# Swapping side chains in a minibinder for a DUF1566 protein

The target is a DUF1566 domain-containing protein from Pseudidiomarina: MKTMMGVIGIILCMPTAWASTPQWEPCWYGQELTEQGCQGSIALLSAYDARQVLRANSRWRLPTPKEVDDLIATEGFTALRQHASNTNVSHILTDEFMAHGTEFLTTTVHIESGRTELQPWRKPVLVIWINLDRPE

The starting minibinder has 69 residues: NKMIRFKLRELQNMIDLLAKRAGEEPVKELREMLKEAREKADAGDDEEAEKLIQKLSAKVMDAAIEAEQ

Predicted starting complex, target first:
Amino acid sequence: MKTMMGVIGIILCMPTAWASTPQWEPCWYGQELTEQGCQGSIALLSAYDARQVLRANSRWRLPTPKEVDDLIATEGFTALRQHASNTNVSHILTDEFMAHGTEFLTTTVHIESGRTELQPWRKPVLVIWINLDRPE
Amino acid sequence: NKMIRFKLRELQNMIDLLAKRAGEEPVKELREMLKEAREKADAGDDEEAEKLIQKLSAKVMDAAIEAEQ
């Protein structure tokens, strides 16, 4: 049965009424969605810089580590992973932060393994937003 | 909920680090939000506690940026 699935992804799949699937942006930050798919250069951001972008754009938020893990497991992530392979970076920024000593760190997720890794908050990584605006 | 308690502890640590850098006035609201999130967690309202934690994390990060400027 091909029902509306609880599959989390970047396509417009309708989850069941009881499950909440975030509305992912279709492309890595820096790219634009066209008729030919995501085009343009990926813009890497640190957590520091990503917060500056978010302060200027209230329609977006960073994903949680779990949301990223769910995204990576979807079939829809294949194209995103292929585009990311053109960068030297394999980690996705999340909304999780912590302090260690005199330094802020952020949790990132590896696009191939799904493993989490702490990165300095100024280290540029891959960014994909969740869109907070409802589709029409 | 052990994950919620862990996140609350990490937020406390981040706020304490900010207070060392910038004083208590810039973190006053953050400490109030942390208290509220703890109260929801204590009441077993895990869903609301998670919402507050997510919002607080973003505000702590914004405050950290302000402190660097």
């Amino acid at each position: 049965m091909k029902t509306m699935m609880g599959v989390i992804g970047i396509i417009l799949c309708m989850p069941t009424a009881w499950a909440s699937t975030p509305q992912w942006e279709p492309c890595w930050y820096g790219q634009e969605l066209t008729e030919q798919g995501c085009q343009g250069s990926i813009a890497l951001l640190s957590a520091y810089d990503a917060r500056q972008v978010l302060r200027a754009n209230s329609r977006w938020r960073l994903p949680t580590p779990k949301e990223v893990d769910d995204l990576i497991a979807t079939e829809g992530f294949t194209a995103l992973r292929q585009h990311a392979s053109n960068t030297n970076v394999s980690h996705i920024l999340t909304d999780e932060f912590m302090a260690h000593g005199t330094e802020f760190l952020t949790t990132t997720v590896h696009i191939e393994s799904g493993r989490t890794e702490l990165q300095p908050w100024r280290k540029p990584v891959l960014v994909i937003w969740i869109n907070l605006d409802r589709p029409e | 909920n052990k994950m919620i308690r862990f996140k609350l502890r990490e937020l406390q640590n981040m706020i304490d680090l900010l207070a060392k850098r910038a004083g208590e006035e810039p973190v006053k609201e953050l400490r109030e939000m942390l208290k509220e999130a703890r109260e929801k967690a204590d009441a077993g309202d895990d869903e609301e506690a998670e919402k507050l934690i997510q919002k607080l994390s973003a505000k702590v990060m914004d405050a950290a940026i302000e402190a660097e400027q």

All structures and outcomes here are predictions from a model, not measurements, and real binding may differ.

## Helix 1 and the target's strands

What happens when binder helix 1 takes the swaps E10L and R21K? The variant is predicted to bind worse than the start, which stays in place. Leu10 keeps Glu10's contact with target Met98 and adds Ala99, but Lys21 loses Arg21's hydrogen bond to the target's Thr102 backbone. The binder also shifts, costing its Met14 and Leu17 some packing. Either swap could be responsible.

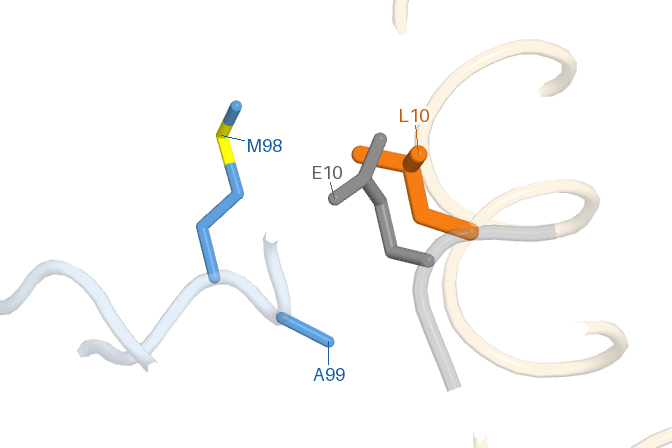
E10L beside target Met98 and Ala99, with the old side chain gray, the new one orange and target residues blue. These views use one predicted model apiece and draw its polar contacts as dashes; the text follows the consensus of the predictions, so the two can differ.

How does M14V, in the same helix, fare? It is strongly favored by the calculation and becomes the best design so far. Valine touches the same target residues as methionine: Phe97, Met98, Ala99 and Phe104. Binder Val60 and Ala64 now reach target Phe97, and Ile65 replaces Met61 against target Trp121. The shorter side chain may let helix 3 settle onto this hydrophobic surface.

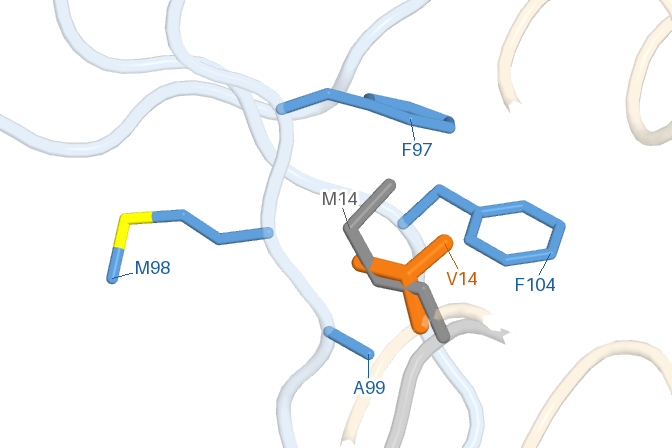
M14V among target Phe97, Met98, Ala99 and Phe104.

## Helix 3 and the charged edges

What does D62E do in helix 3? It is predicted to diminish binding sharply and is dropped. Asp62 forms salt bridges with target Arg51 and Arg55, whereas Glu62 holds only Arg51, and contacts elsewhere on helices 1 and 3 disappear. Since the charge is unchanged, the extra methylene probably misplaces the carboxylate.

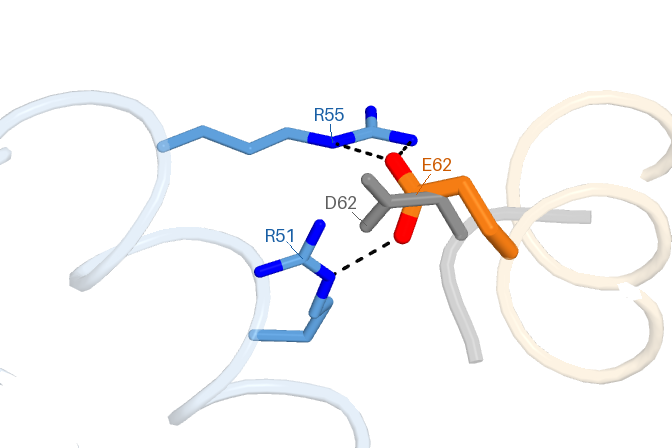
D62E with target Arg51 and Arg55.

What about A58G, V60F and D62I together in helix 3? This step is far inferior by the score. Previously, Ala58 grazed target Arg51, Val60 lay against Phe97 and Asp62 paired with both arginines. The variant cannot be placed reliably, so its contacts are unknown. Lost charge, added bulk and a helix loosened by glycine are all possible causes.

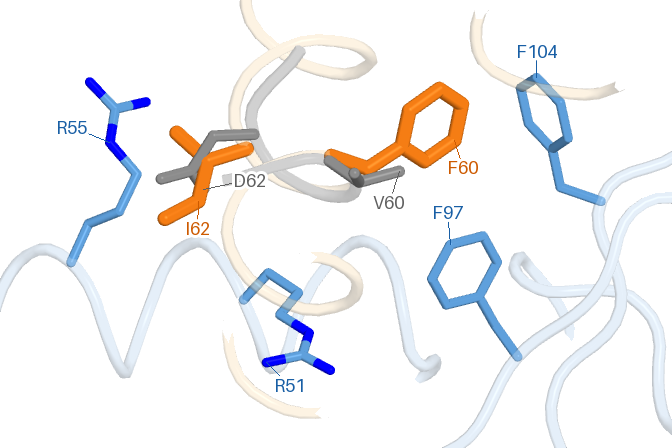
D62I and V60F with target Arg51, Arg55, Phe97 and Phe104.

How do E10D in helix 1 and E68I at the end of helix 3 compare with the best design so far? They are predicted to destabilize the complex greatly. Ile68 still touches target Trp121 but cannot form glutamate's salt bridge with Arg122. The binder moves, taking position 10 from target Met98 to Ala99 and His100 and stripping much of the packing from its own Val14.

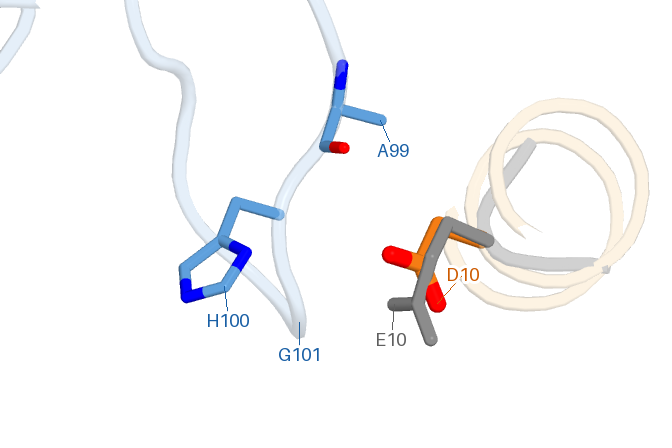
E10D near target Ala99, His100 and Gly101, with the old binder laid onto the new pose.

What follows from E10Q plus I65G in helix 3? The calculation strongly disfavors the pair. Gln10 stays against target Met98, while Gly65 only brushes the surface of target Tyr48, Arg51 and Trp121 that isoleucine covered, and leaves Gln52. That lost packing may matter in this setting, though the step does not separate it from the loss of charge at position 10.

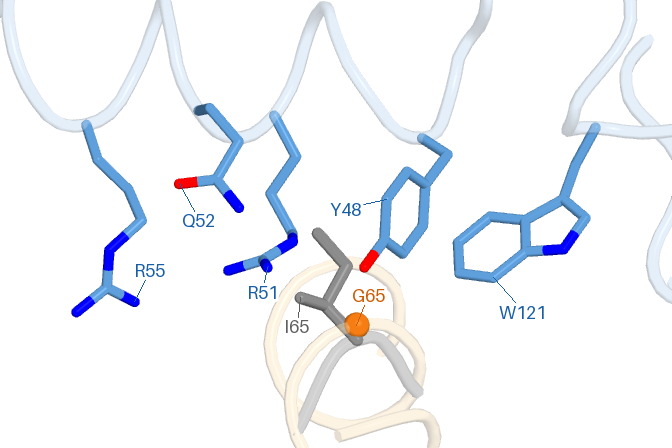
I65G with target Tyr48, Arg51, Gln52 and Trp121.

And R21M in helix 1 with S57R in helix 3? These swaps are predicted to boost binding, and both are carried forward. Met21 trades the hydrogen bond to the target's Thr102 backbone for nonpolar contact with Phe104. Arg57 keeps serine's hydrogen bond to the target's Asp95 backbone, adds a salt bridge to its side chain and lies along Phe97. Arginine's long stem and charged tip seem suited to these neighbors, but either swap may supply the gain.

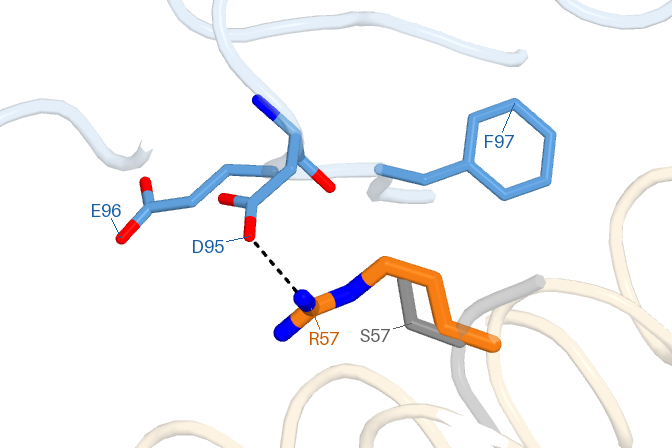
S57R beside target Asp95, Glu96 and Phe97.

Where do R57I and D62H, both in helix 3, lead? The result is predicted to bind far worse and is set aside. Ile57 touches target Arg51 and Phe97 but abandons Asp95, and His62 hydrogen-bonds to target Tyr48 instead of pairing with Arg51 and Arg55. The binder changes position, plausibly because it has lost its salt bridges at both sites.

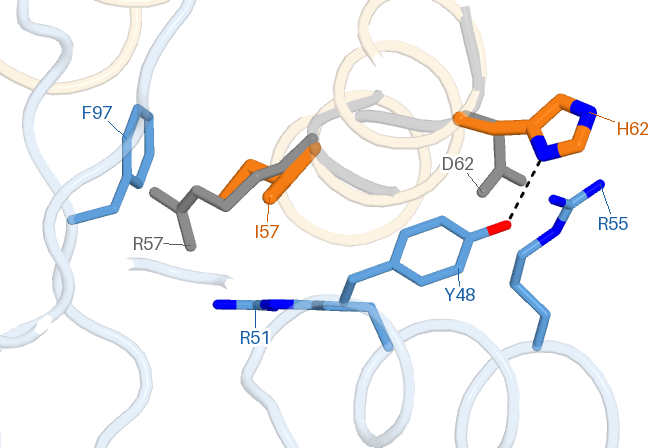
R57I and D62H with target Tyr48, Arg51, Arg55 and Phe97, the old binder laid onto the new pose.

## Around target Glu96 and Phe104

What do F6R and E10N bring to the start of helix 1? The pair is superior by the score and joins the best design so far. Phe6 hardly reached target Glu96, but Arg6 forms a salt bridge with it. Asn10 keeps the contact with target Met98, and binder Glu68 gains one with Phe104. Adding a positive charge and removing a negative one may both suit this acidic loop.

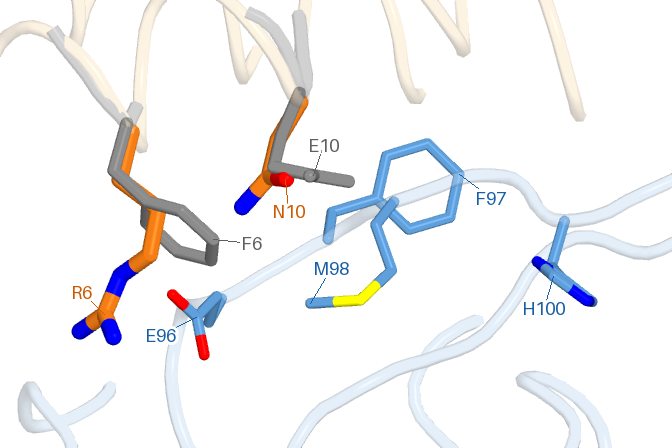
E10N and F6R near target Glu96, Phe97, Met98 and His100.

Does L18V, further along helix 1, make a difference? Predicted binding is essentially unchanged, so Leu18 stays. Both side chains rest against target Phe104, which suggests some latitude in the size of this hydrophobic residue.

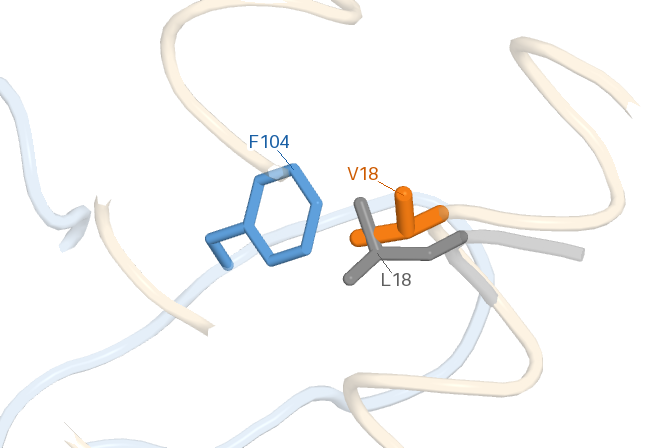
L18V beside target Phe104.

How does N10R fare alone? It is disfavored by the calculation. Arg10 still touches target Met98 and forms a salt bridge with Glu96, but binder Arg6 loses its own bridge to that residue. Binder Arg57 and Glu68 also lose packing against target Phe97 and Phe104, respectively. Arg6 and Arg10 appear to compete for one partner.

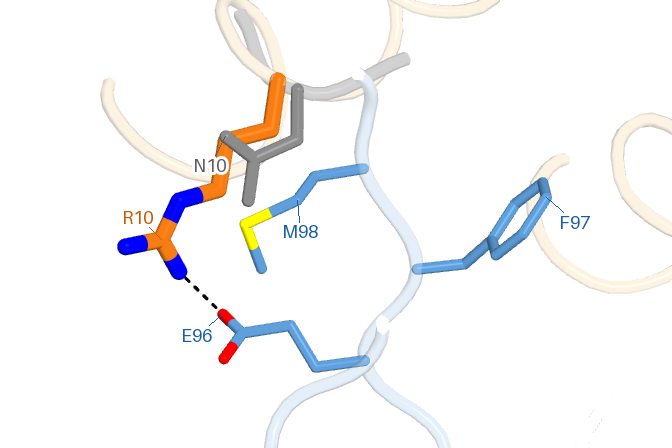
N10R with target Glu96, Phe97 and Met98.

What if helix 3 carries D62K and E68D? The step is predicted to destabilize the complex severely. Lys62 loses aspartate's salt bridge with target Arg51 and its contact with Arg55. Asp68 keeps target Trp121 and the bridge to Arg122 but exchanges Phe104 for Tyr48, and binder Arg57 loses contacts too. A positive charge facing the target's arginines is a likely cost, though it is not tested alone.

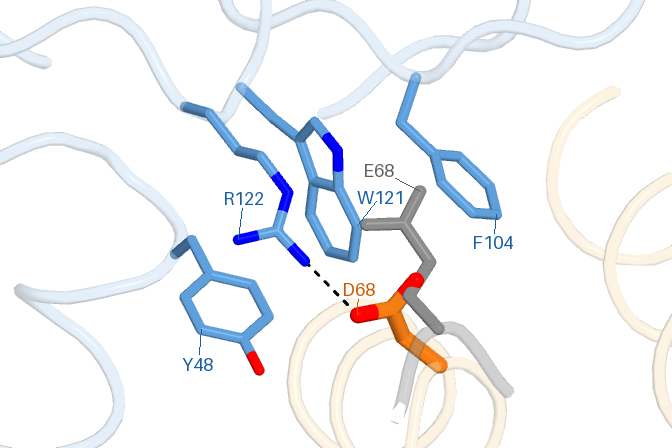
E68D among target Tyr48, Phe104, Trp121 and Arg122.

What is the effect of M21Y in helix 1? It is inferior by the score, so methionine stays. Tyr21 retains the contact with target Phe104 and adds a hydrogen bond to the Thr102 backbone, while binder Glu68 slips off Phe104. This trade does not clearly explain the decline.

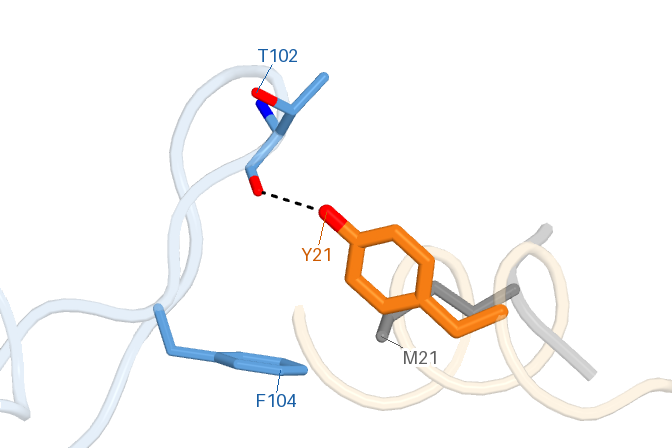
M21Y beside target Thr102 and Phe104.

## The target's arginines and hydrophobic patch

How does helix 3 respond to A58D, V60S and I65G? The trio is predicted to stabilize the complex, and all three are kept. Asp58 forms a salt bridge with target Arg51, which alanine scarcely reached, and binder Glu68 gains a hydrogen bond to target Trp121. Meanwhile, Ser60 and Gly65 give up most of the packing of valine and isoleucine, and binder Ala64 leaves target Phe97. The new polar contacts may outweigh those losses. I65G appeared earlier in a disfavored pair, so a group's outcome is no verdict on each member.

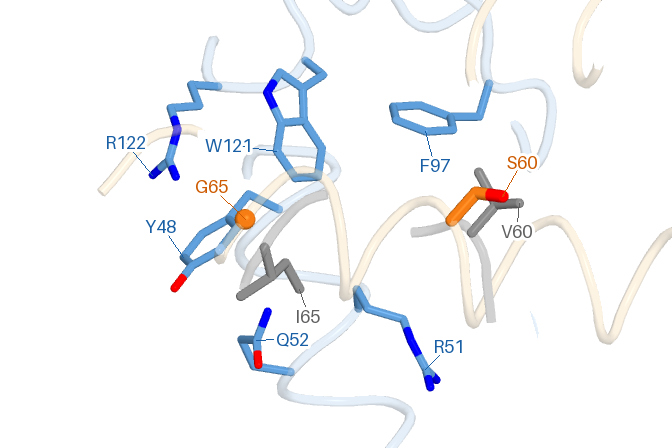
I65G and V60S with target Tyr48, Arg51, Phe97 and Trp121.

What comes of L17V in helix 1 combined with D62H and E68Q? This variant is predicted to bind much worse. Val17 keeps target Ala99, Thr102 and Phe104 but no longer reaches Glu103. His62 and Gln68 offer hydrogen bonds to target Arg55 and Arg122 where the acids made salt bridges, and position 62 loses Arg51. Neutral groups seem poor substitutes opposite these arginines, although the shorter Val17 may contribute.

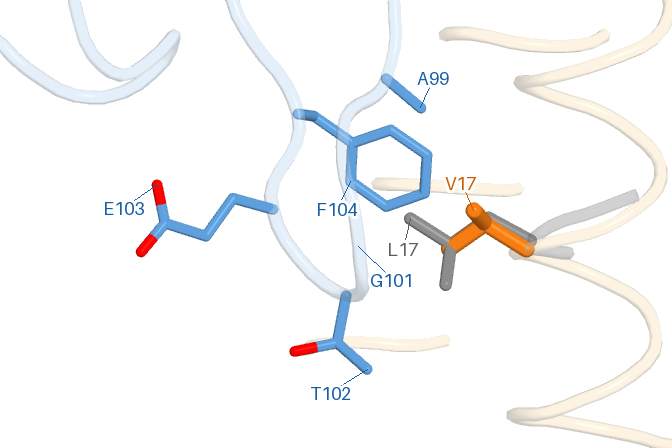
L17V near target Ala99, Thr102, Glu103 and Phe104.

And N10L with D58Q? Together they are predicted to diminish binding, and neither is kept. Leu10 touches target Glu96 as well as Met98, while Gln58 makes no lasting contact in place of aspartate's salt bridge to target Arg51. A nonpolar contact with an acidic residue probably does little to repay that loss.

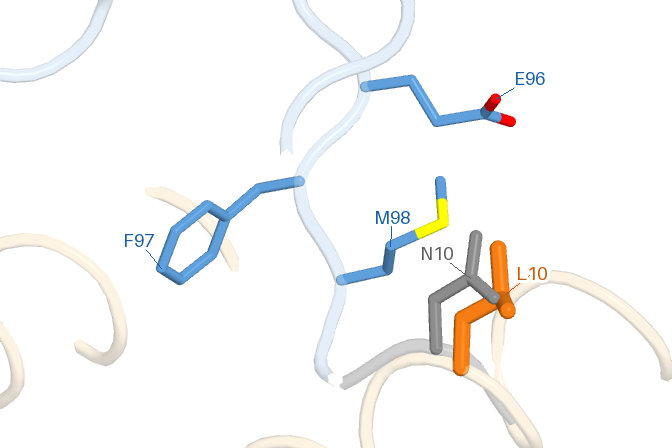
N10L with target Glu96, Phe97 and Met98.

How do L18R, D58E and E68Q work out? They are heavily disfavored by the calculation, and no dependable binding arrangement emerges. Before the swaps, Leu18 lay against target Phe104, while Asp58 and Glu68 paired with target Arg51 and Arg122. Charging a hydrophobic contact, lengthening one acid or neutralizing the other could each be at fault.

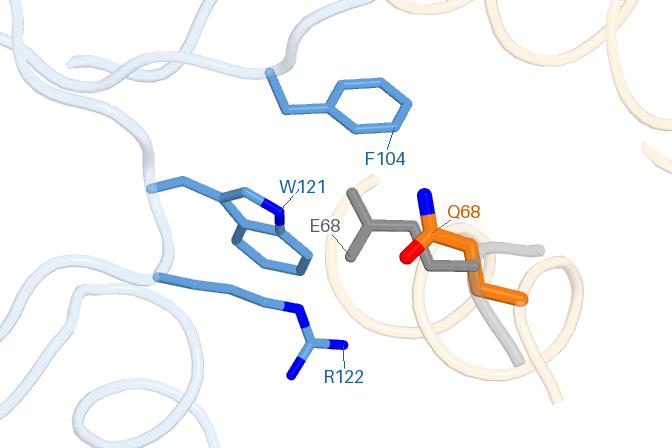
E68Q with target Phe104, Trp121 and Arg122, the variant laid onto the earlier design's pose.

What about N10D, M61D and E68P? The combination is far inferior by the score, and its placement is too uncertain to read contacts from. Asp10 would bring negative charge near target Glu96, and Asp61 would put it where methionine nestled among target Ala47, Arg51, Phe97 and Trp121. Pro68 cannot form a salt bridge with target Arg122 and may distort the helix end.

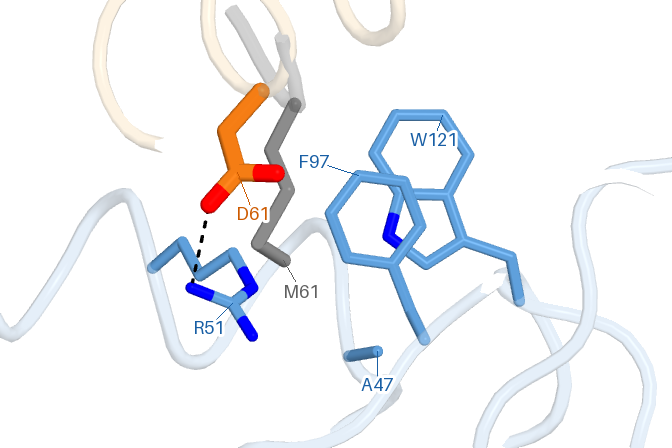
M61D with target Ala47, Arg51, Phe97 and Trp121.

## The whole interface

The best design overall carries F6R, E10N, M14V, R21M, S57R, A58D, V60S and I65G. It is predicted to bind far better than the start, with a confidently modelled interface.

Its sequence is: NKMIRRKLRNLQNVIDLLAKMAGEEPVKELREMLKEAREKADAGDDEEAEKLIQKLRDKSMDAAGEAEQ

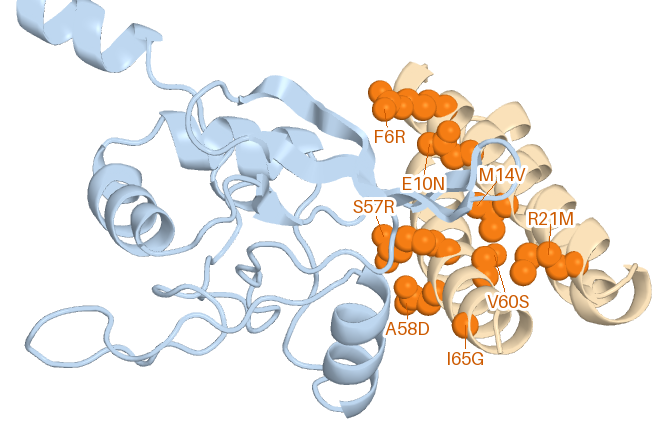
The final complex, with the target pale blue, the binder pale orange and side chains that differ from the start as orange spheres.

What does this target want from a binder? The predictions favor a hydrophobic center bordered by complementary charges. Compact Val14, the only swap to give a gain when tried alone, sits on target Phe97, Met98, Ala99 and Phe104. Binder Leu17, Leu18 and Met21 cover Phe104, with valine tolerated at 18, while Met61 and Ala64 meet target Trp121.

At the edges, the predictions favor binder arginines at 6 and 57 opposite target Glu96 and Asp95, and a neutral Asn10 beside Met98. They also favor binder Asp58 facing target Arg51, Asp62 spanning Arg51 and Arg55, and Glu68 facing Arg122, though most of this evidence comes from grouped swaps. Single swaps argue against a longer acid at 62, a competing arginine at 10 and tyrosine at 21, and every step that removes the negative charge at 62 or 68 is strongly disfavored.